# A nanobody on the strand face of a DUF2807 protein

The surface covered by this nanobody is a row of neighbouring β-strands on a DUF2807 domain-containing protein from Flavobacteriales. Its middle is rich in glycine, alanine and serine, and charged residues lie around the rim. All structures and effects on binding described here come from computation, and none has been tested by experiment.

Target sequence: MKTFCIITIFSLSLFSCAQETVRGNGNRITENRTINSNFNEVESAGAFDVIINEGPQNGKIKLEGDSNVLDKIEIELEGNTLVLRQKQGYNFFTNPGKVTITFQAKNLRSIGLSGSGTIIAHGTQTVEDFTVALSGSGDIDAKVSARNITSALSGSGNINLEGNSTTFKAGISGSGDIGGYDLKTKNADIGISGSGNVKITANGDLTGAIGGSGDIYYKGNPSKVNVTSGGSGDIIDAN

Starting nanobody: EVQLVESGGGVVQPGGSLRLSCVASRISISGHIMAWYRQTPGNQRDWLATILGKDITFYADSVKGRFTVSRDNAKNTVYLQMNSLRPEDTALYYCRDFNHIYWGQGTLVTVSS

Predicted structure:
Amino acid sequence: MKTFCIITIFSLSLFSCAQETVRGNGNRITENRTINSNFNEVESAGAFDVIINEGPQNGKIKLEGDSNVLDKIEIELEGNTLVLRQKQGYNFFTNPGKVTITFQAKNLRSIGLSGSGTIIAHGTQTVEDFTVALSGSGDIDAKVSARNITSALSGSGNINLEGNSTTFKAGISGSGDIGGYDLKTKNADIGISGSGNVKITANGDLTGAIGGSGDIYYKGNPSKVNVTSGGSGDIIDAN
Amino acid sequence: EVQLVESGGGVVQPGGSLRLSCVASRISISGHIMAWYRQTPGNQRDWLATILGKDITFYADSVKGRFTVSRDNAKNTVYLQMNSLRPEDTALYYCRDFNHIYWGQGTLVTVSS
Repeated sequence: MKTFCIITIFSLSLFSCAQETVRGNGNRITENRTINSNFNEVESAGAFDVIINEGPQNGKIKLEGDSNVLDKIEIELEGNTLVLRQKQGYNFFTNPGKVTITFQAKNLRSIGLSGSGTIIAHGTQTVEDFTVALSGSGDIDAKVSARNITSALSGSGNINLEGNSTTFKAGISGSGDIGGYDLKTKNADIGISGSGNVKITANGDLTGAIGGSGDIYYKGNPSKVNVTSGGSGDIIDAN
Repeated sequence: EVQLVESGGGVVQPGGSLRLSCVASRISISGHIMAWYRQTPGNQRDWLATILGKDITFYADSVKGRFTVSRDNAKNTVYLQMNSLRPEDTALYYCRDFNHIYWGQGTLVTVSS
């Protein structure tokens, strides 16, 4: 049953008219939506420019874009996660602009992006544990003060981080980049599969593995550096 | 529709082991960022482990050394091997696919004598 349905669905999905193209109508509006509960995690799935301003949550989410495109955007709470995504069954084509989604939050513990959009989180997220994940070609910018930061990237996008941590974990599968020298950590644990790069400032143990041609660049004065490379990638003292 | 189905939960004594599975349908999870979380009543989900690509793995401090995340792309499955289980590991366990922002419905693990 599932194998037969998967083959049928796959064939229909590749050549089906099931998805409806939404062409932006050029009628750019500002729309406000209300949510009923607080969140400490944000997930965006789409080509949205997401701006998170530092401030107490007030339940308001501002959307800017073509009116017919905005009608196909879902904003939902799934537990403690604010989820921003396009409605299933639609493809967006907007001209001249993208969708912008703006709201206030502070001390988010997780930021996730799937696709080609952006998330810029203003203010320093001060939490015990922070996770950030990017799947696709988009960009995430965040400032974080945490004991533990875990950062994962699949694809060709960029995760730009500033702030401090005791432990920083970063993994890349693909050709995107994670980090920045303005992220200062004690210990770092880095894995790269592909040609992407990690940049960090580390002052304790720096460990990692590179399975491709990507590089690890570090500043600071790590007490131990233990990075293995099974390919042509290098660990580079960028001081 | 895309589904993630967790299984392998159950009741186990302290010090015991369990292996959780997360099977995906209608998508391939090969190369995806996959993660395990757990949730106790009245609390939000806590991150436990992430697997990226074939073998890039990260663990929360509370489970490092006791839990191992792995994947079998031919079976479209992610695993969580849990050893040296403690009563505080009692929770509902979820897997997650970051590439498509999906959660499973969870599998319950109870550690009690």

Residues are numbered sequentially along each chain, without an antibody numbering scheme. Each round makes its substitutions in the best design so far and is judged against that design.

## The three CDR loops across the strands

For this binder, the first round's substitution, G53K in CDR2, is predicted to hinder binding greatly. The original glycine only grazes the target's S173, and the lysine variant cannot be placed on the target with confidence. A long, charged side chain may not fit here, or the loop may need the backbone freedom of glycine. G53 stays.

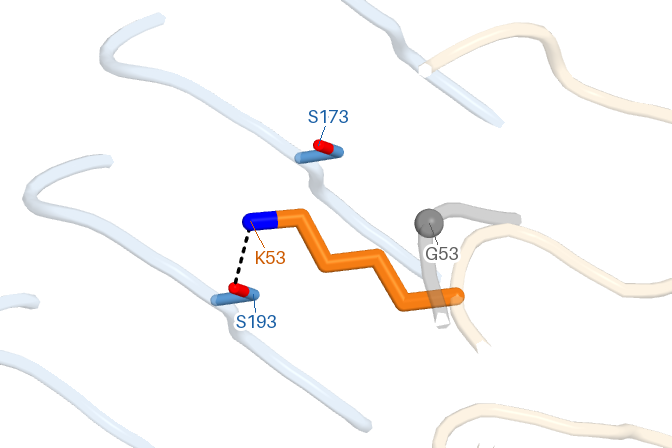
G53K near target S173 and S193, with the old side chain gray, the new one orange and the target's residues blue. In every panel, a dashed line is a polar contact in that particular model; some don't hold up in repeat predictions, and the text doesn't count them.

If G31D in CDR1 and F58Y in CDR2 are made together, binding is likely to be far poorer. Beforehand, the backbone of G31 hydrogen-bonds to the target's S154, and F58 lies across target T150, K169, A170, G171 and D189. The variant has no reliable pose. The added charge or the added hydroxyl could be responsible, and both substitutions are dropped.

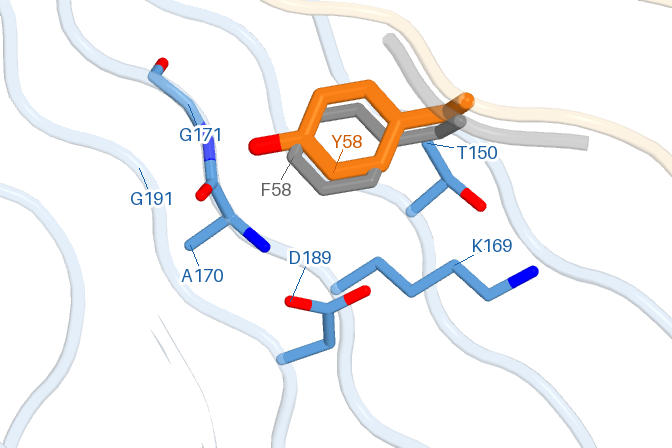
F58Y with target T150, K169, A170, G171 and D189.

The third round examines I101H in CDR3, and the prediction is little change in binding. Isoleucine rests against the target's E43, S44, A45 and S114, whereas histidine touches E43 and V83. The backbone hydrogen bond from binder Y59 to target K169 also disappears. The imidazole ring could form hydrogen bonds but finds no partner in this model, and the starting design is retained.

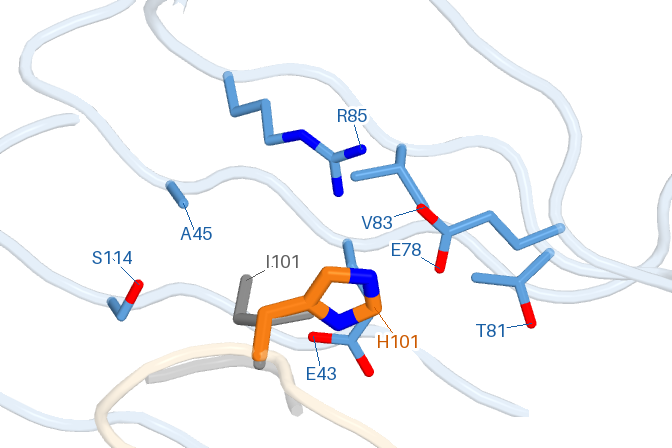
I101H with target E43, A45, V83, R85 and S114.

## CDR2 along the strands bearing K169 and G191

With L52W and I56L swapped in, the nanobody is expected to become a much weaker binder. L52 originally sits on the target's S154, G171, I172 and S173, and I56 on the adjacent G191, I192 and S193. No dependable pose emerges for the variant. Tryptophan may be too bulky for such close packing, although leucine also changes the branching at position 56. Neither is kept.

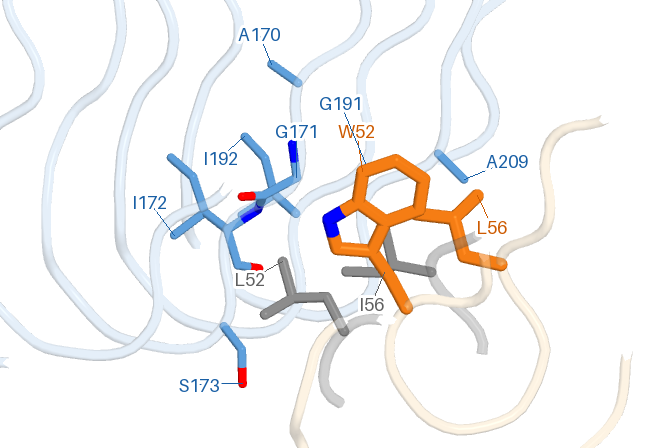
L52W and I56L with target G171, I172, S173, G191 and I192.

The L52A and I56V variant is set against the best design so far, and its predicted binding is far inferior. Both side chains shrink, and again the binding geometry is uncertain. A surface of glycine and serine offers little side-chain bulk of its own, so the binder probably has to supply enough to close the gap. This pair is also discarded.

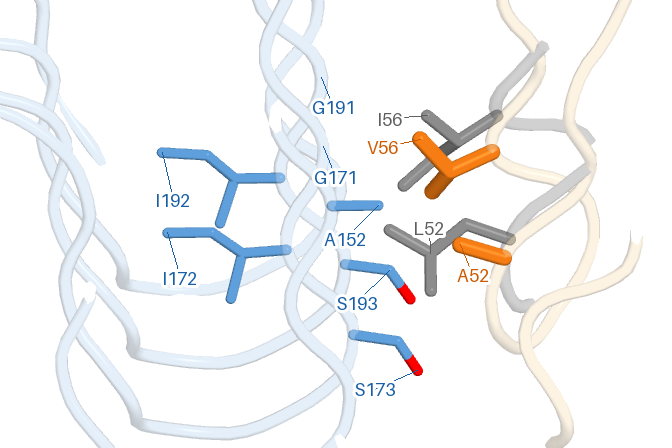
L52A and I56V with target A152, G171, S173, G191 and S193.

Y59W, compared with the best design so far, is predicted to preserve affinity. Tyrosine and tryptophan make the same hydrogen bond to the target's K169. The bond comes from the binder's backbone, which plausibly explains why the larger ring matters little. The starting design remains in place.

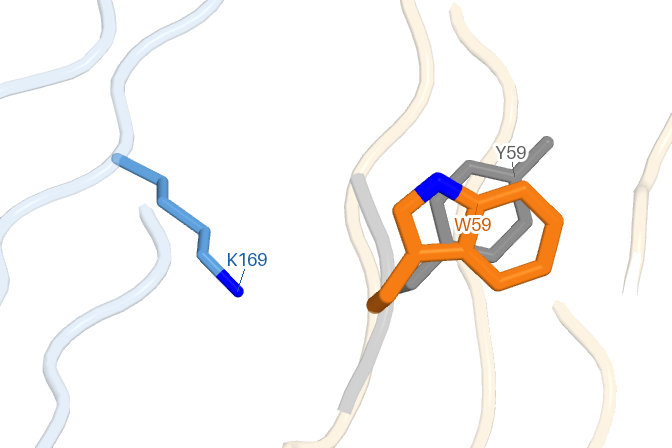
Y59W beside target K169.

## The loops around S114, S135 and S154

For this binder, N99S together with I101H is predicted to help binding. Serine keeps the asparagine's hydrogen bonds to the target's S114 and S135, while packing less against S135. Histidine covers the isoleucine's former patch and extends to target G112 and L113. It also hydrogen-bonds to E43 and to the backbones of S44 and S114, and its own backbone bonds to target R85. Elsewhere, binder R96 adds a salt bridge to target E41 and binder F98 reaches target T131, while the Y59 bond to K169 is lost.

Since I101H alone was neutral, the shorter residue at 99 may let the histidine settle among polar partners. N99S is not tested alone, so this cooperation is an inference. Both substitutions are carried forward.

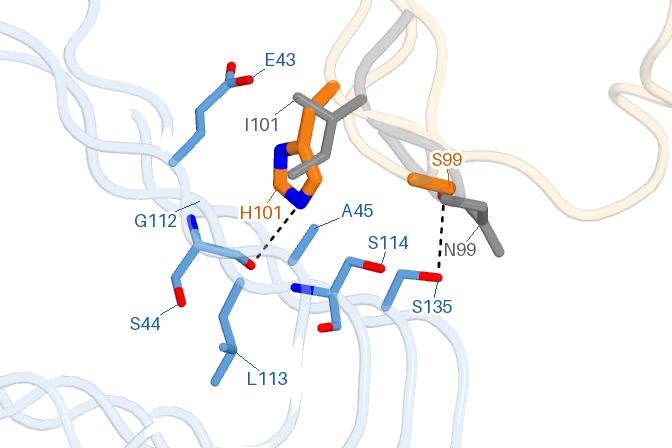
N99S and I101H with target E43, S44, A45, S114 and S135.

If G31S and L52M are introduced, binding is likely to be poorer. Position 31 loses its backbone hydrogen bond to the target's S154. Methionine stays on target A152, G171, I172 and S173 but gives up the leucine's contacts with L153 and S154. A new salt bridge from binder D46 to target R109 evidently does not compensate. The flexible methionine may seat less firmly, but its effect cannot be separated from the serine's, and both are set aside.

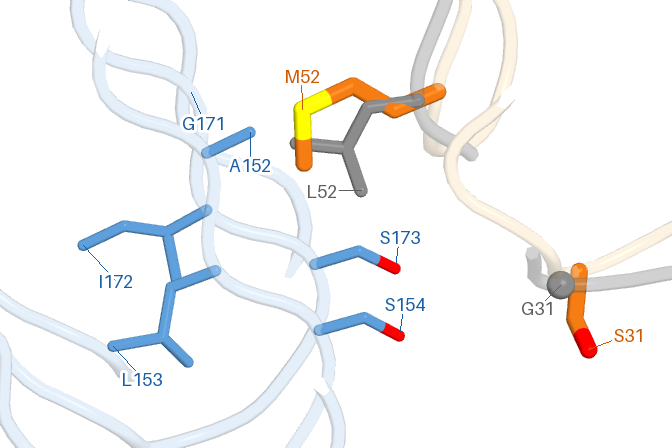
G31S and L52M with target A152, L153, S154, G171 and S173.

The ninth round examines L52I alone, and the prediction is enhanced binding. Leucine spreads over the target's A152 to S154 and G171 to S173, whereas isoleucine touches only A152 and G171. Binder H101 gains a hydrogen bond to target S114. The smaller footprint does not itself explain the gain, though a compact, β-branched side chain may seat the nanobody better on the flat sheet. I52 joins the best design so far.

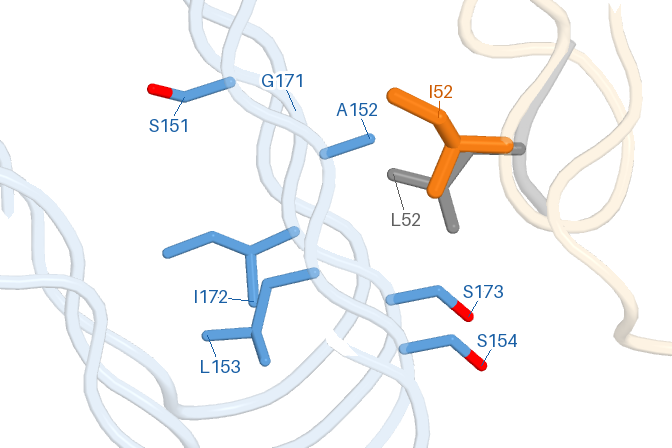
L52I with target A152, L153, S154, G171 and S173.

With G31N and Y59I swapped in, the nanobody is expected to become a stronger binder. Asparagine loses the glycine's backbone bond to the target's S154, and position 59 only brushes target K169 both before and after. The gains lie elsewhere, as binder I33 meets target A133, and framework residues Q44 and W47 respectively hydrogen-bond to target R109 and rest on K169. The benefit therefore appears indirect and cannot be assigned to either substitution. Both are carried forward.

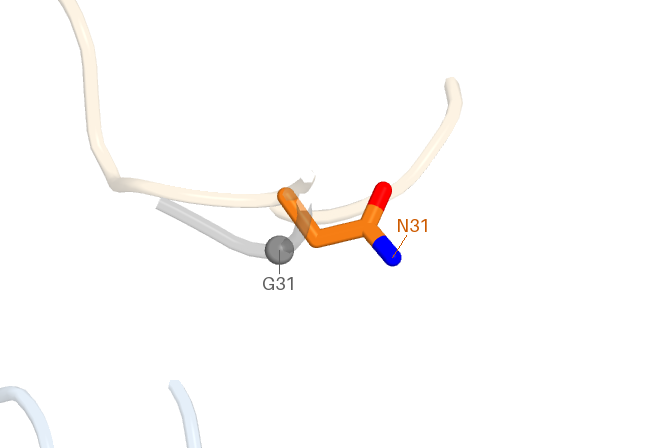
G31N, with no target residue close enough to be drawn.

## CDR3 near R85 and CDR2 near G171

The F98L and H101K variant is set against the best design so far, and its modelled binding is markedly inferior. Leucine keeps the phenylalanine's contact with the target's A133 but no longer reaches T131. Lysine gives up the histidine's hydrogen bonds and lies against target V83 and R85, where like charges probably repel. Binder I33 loses target A133 and binder R45 loses its bond to target R109, although N31 gains a backbone bond to target S154. F98 and H101 are retained.

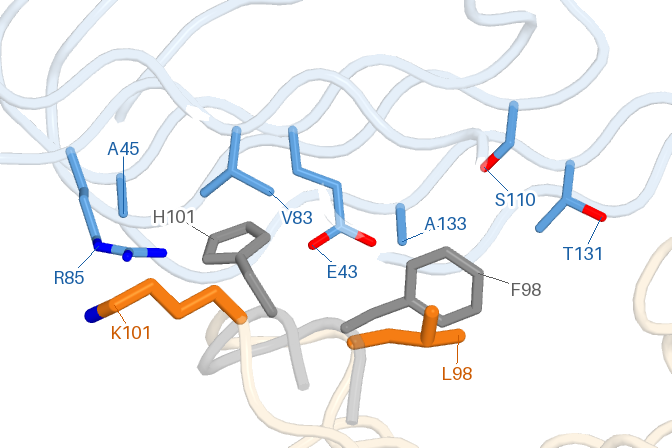
F98L and H101K with target E43, V83, R85, T131 and A133.

Y102L, compared with the best design so far, is predicted to leave affinity about the same. The tyrosine is only at the fringe of the target's R85, and leucine makes no consistent contact. There seems to be little to lose here, and Y102 stays.

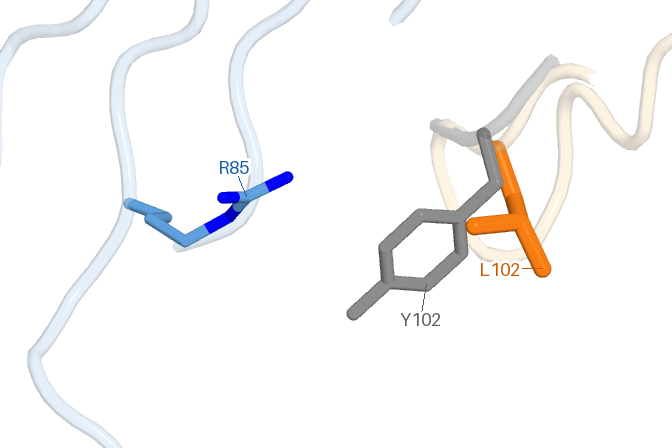
Y102L near target R85.

For this binder, I52R combined with S99I is predicted to hinder binding severely. I52 had rested on the target's A152 and G171, and S99 had hydrogen-bonded to target S135. The variant yields no trustworthy pose. Placing a large charged group on a flat, uncharged patch is probably costly, as may be removing the serine hydroxyl. Neither is adopted.

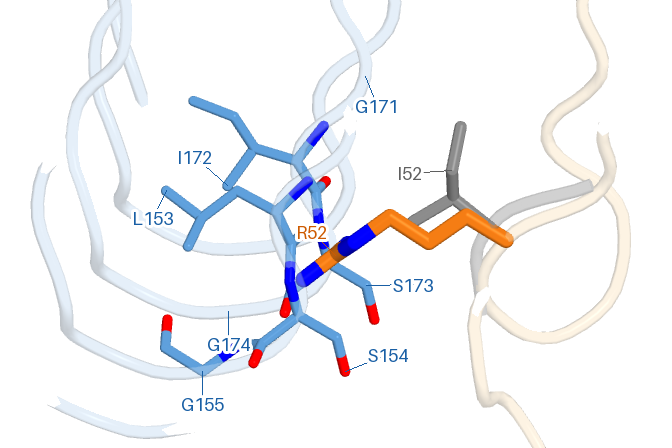
I52R, with the variant laid onto the earlier design's pose, beside target S154, G171, I172 and S173.

If Y102F is made, binding is likely to be comparable. Without the hydroxyl, the marginal contact with the target's R85 fades. Together with the leucine result, this suggests that position 102 contributes little to the interface. The design is unchanged.

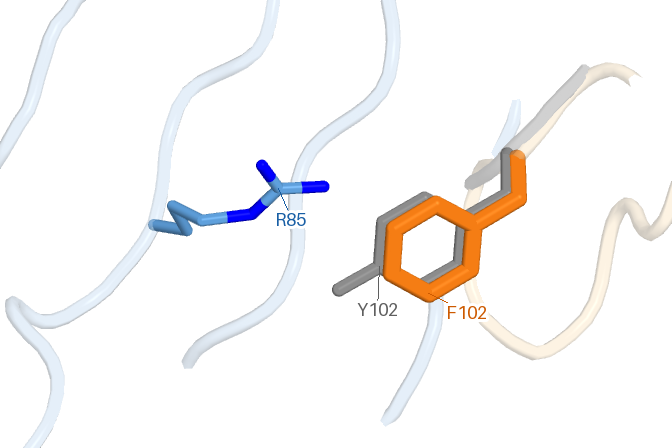
Y102F near target R85.

## The charged rim at D189, E41 and E43

The next round examines F58I with R96Q, and the prediction is greatly reduced binding. Isoleucine remains on the target's K169, A170 and G171 but trades D189 for T150. Neutral glutamine cannot reproduce the arginine's salt bridges to target E41 and E43. The nanobody shifts, and H101 loses its bonds to target R85 and S114, while new contacts include a salt bridge from binder K64 to target D189. Lost charge pairing is a plausible cause, but the missing aromatic ring may matter too. Both substitutions are rejected.

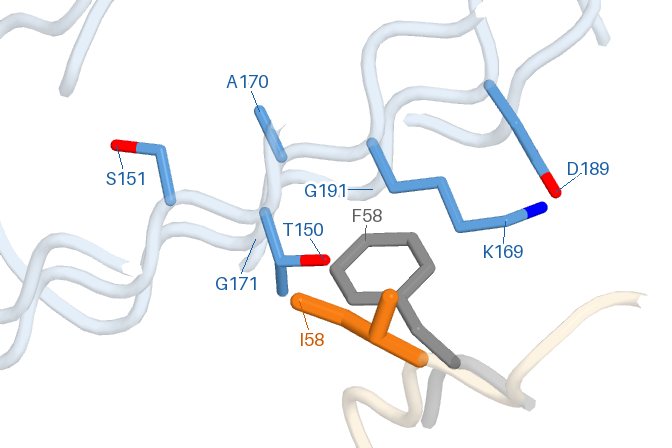
F58I with target T150, K169, A170, G171 and D189.

With H101D alone swapped in, the nanobody is expected to become a far weaker binder. The histidine's hydrogen bonds to the target's E43, S114 and R85 vanish, and aspartate brings a negative charge close to target E43 and E78. Binder I33 and W47 also lose their contacts with target A133 and K169. Repulsion and lost hydrogen bonding probably act together, and H101 stays.

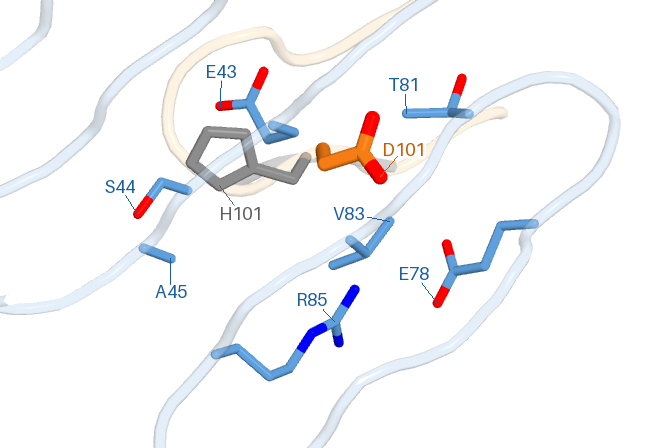
H101D with target E43, A45, E78, V83 and R85.

The S99I and H101F variant is set against the best design so far, and its computed binding is far inferior. Isoleucine loses the serine's bond to the target's S135, though its backbone bonds to target S114. Phenylalanine covers much the same patch as histidine, from target E43 to S114, but makes none of its hydrogen bonds. Peripheral contacts are both gained and lost. The result suggests that filling this polar site is not enough, although the two substitutions are not separated. Neither is kept.

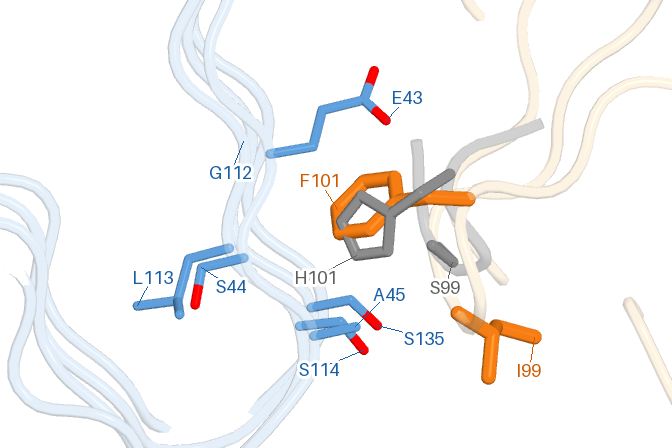
S99I and H101F with target E43, S44, A45, S114 and S135.

## What the target asks of a binder

The best design overall is the one from the tenth round, carrying G31N, L52I, Y59I, N99S and I101H. It is predicted to bind far better than the starting nanobody, and its interface is modelled with confidence.

Final nanobody: EVQLVESGGGVVQPGGSLRLSCVASRISISNHIMAWYRQTPGNQRDWLATIIGKDITFIADSVKGRFTVSRDNAKNTVYLQMNSLRPEDTALYYCRDFSHHYWGQGTLVTVSS

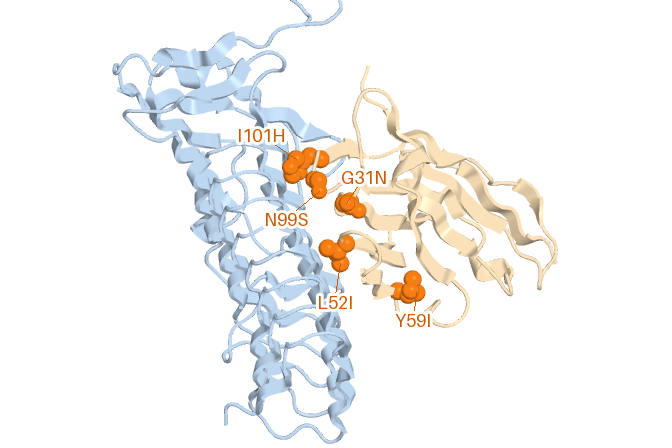
The whole final complex, with the target pale blue, the binder pale orange and the side chains that differ from the start as orange spheres.

On the flat part of the sheet, the predictions favor medium-sized hydrophobic side chains and a broad aromatic ring. Binder I52 sits on target A152 and G171, I56 on G191 and I192, and F58 on K169 to G171 and D189. Binder I33 and F98 extend this cover toward target A133 and T131. Only the preference for isoleucine over leucine at 52 is isolated by a single substitution.

At the polar end, the predictions favor serine at 99 facing target S135, paired with histidine at 101 bonding to target E43 and S114. Binder R96 supplies a positive charge for target E41 and E43, and framework Q44 and R45 bond to target R109. Positions 59 and 102 appear more tolerant, and the backbone bond from position 31 seems dispensable.

The models argue against lysine at 53 and aspartate at 101, each strongly unfavorable alone. With less certainty, because they come paired, they also disfavor very large, very small, flexible or charged residues at 52, changes to I56, F58 or F98, loss of the charge at 96, isoleucine at 99, and lysine or phenylalanine at 101.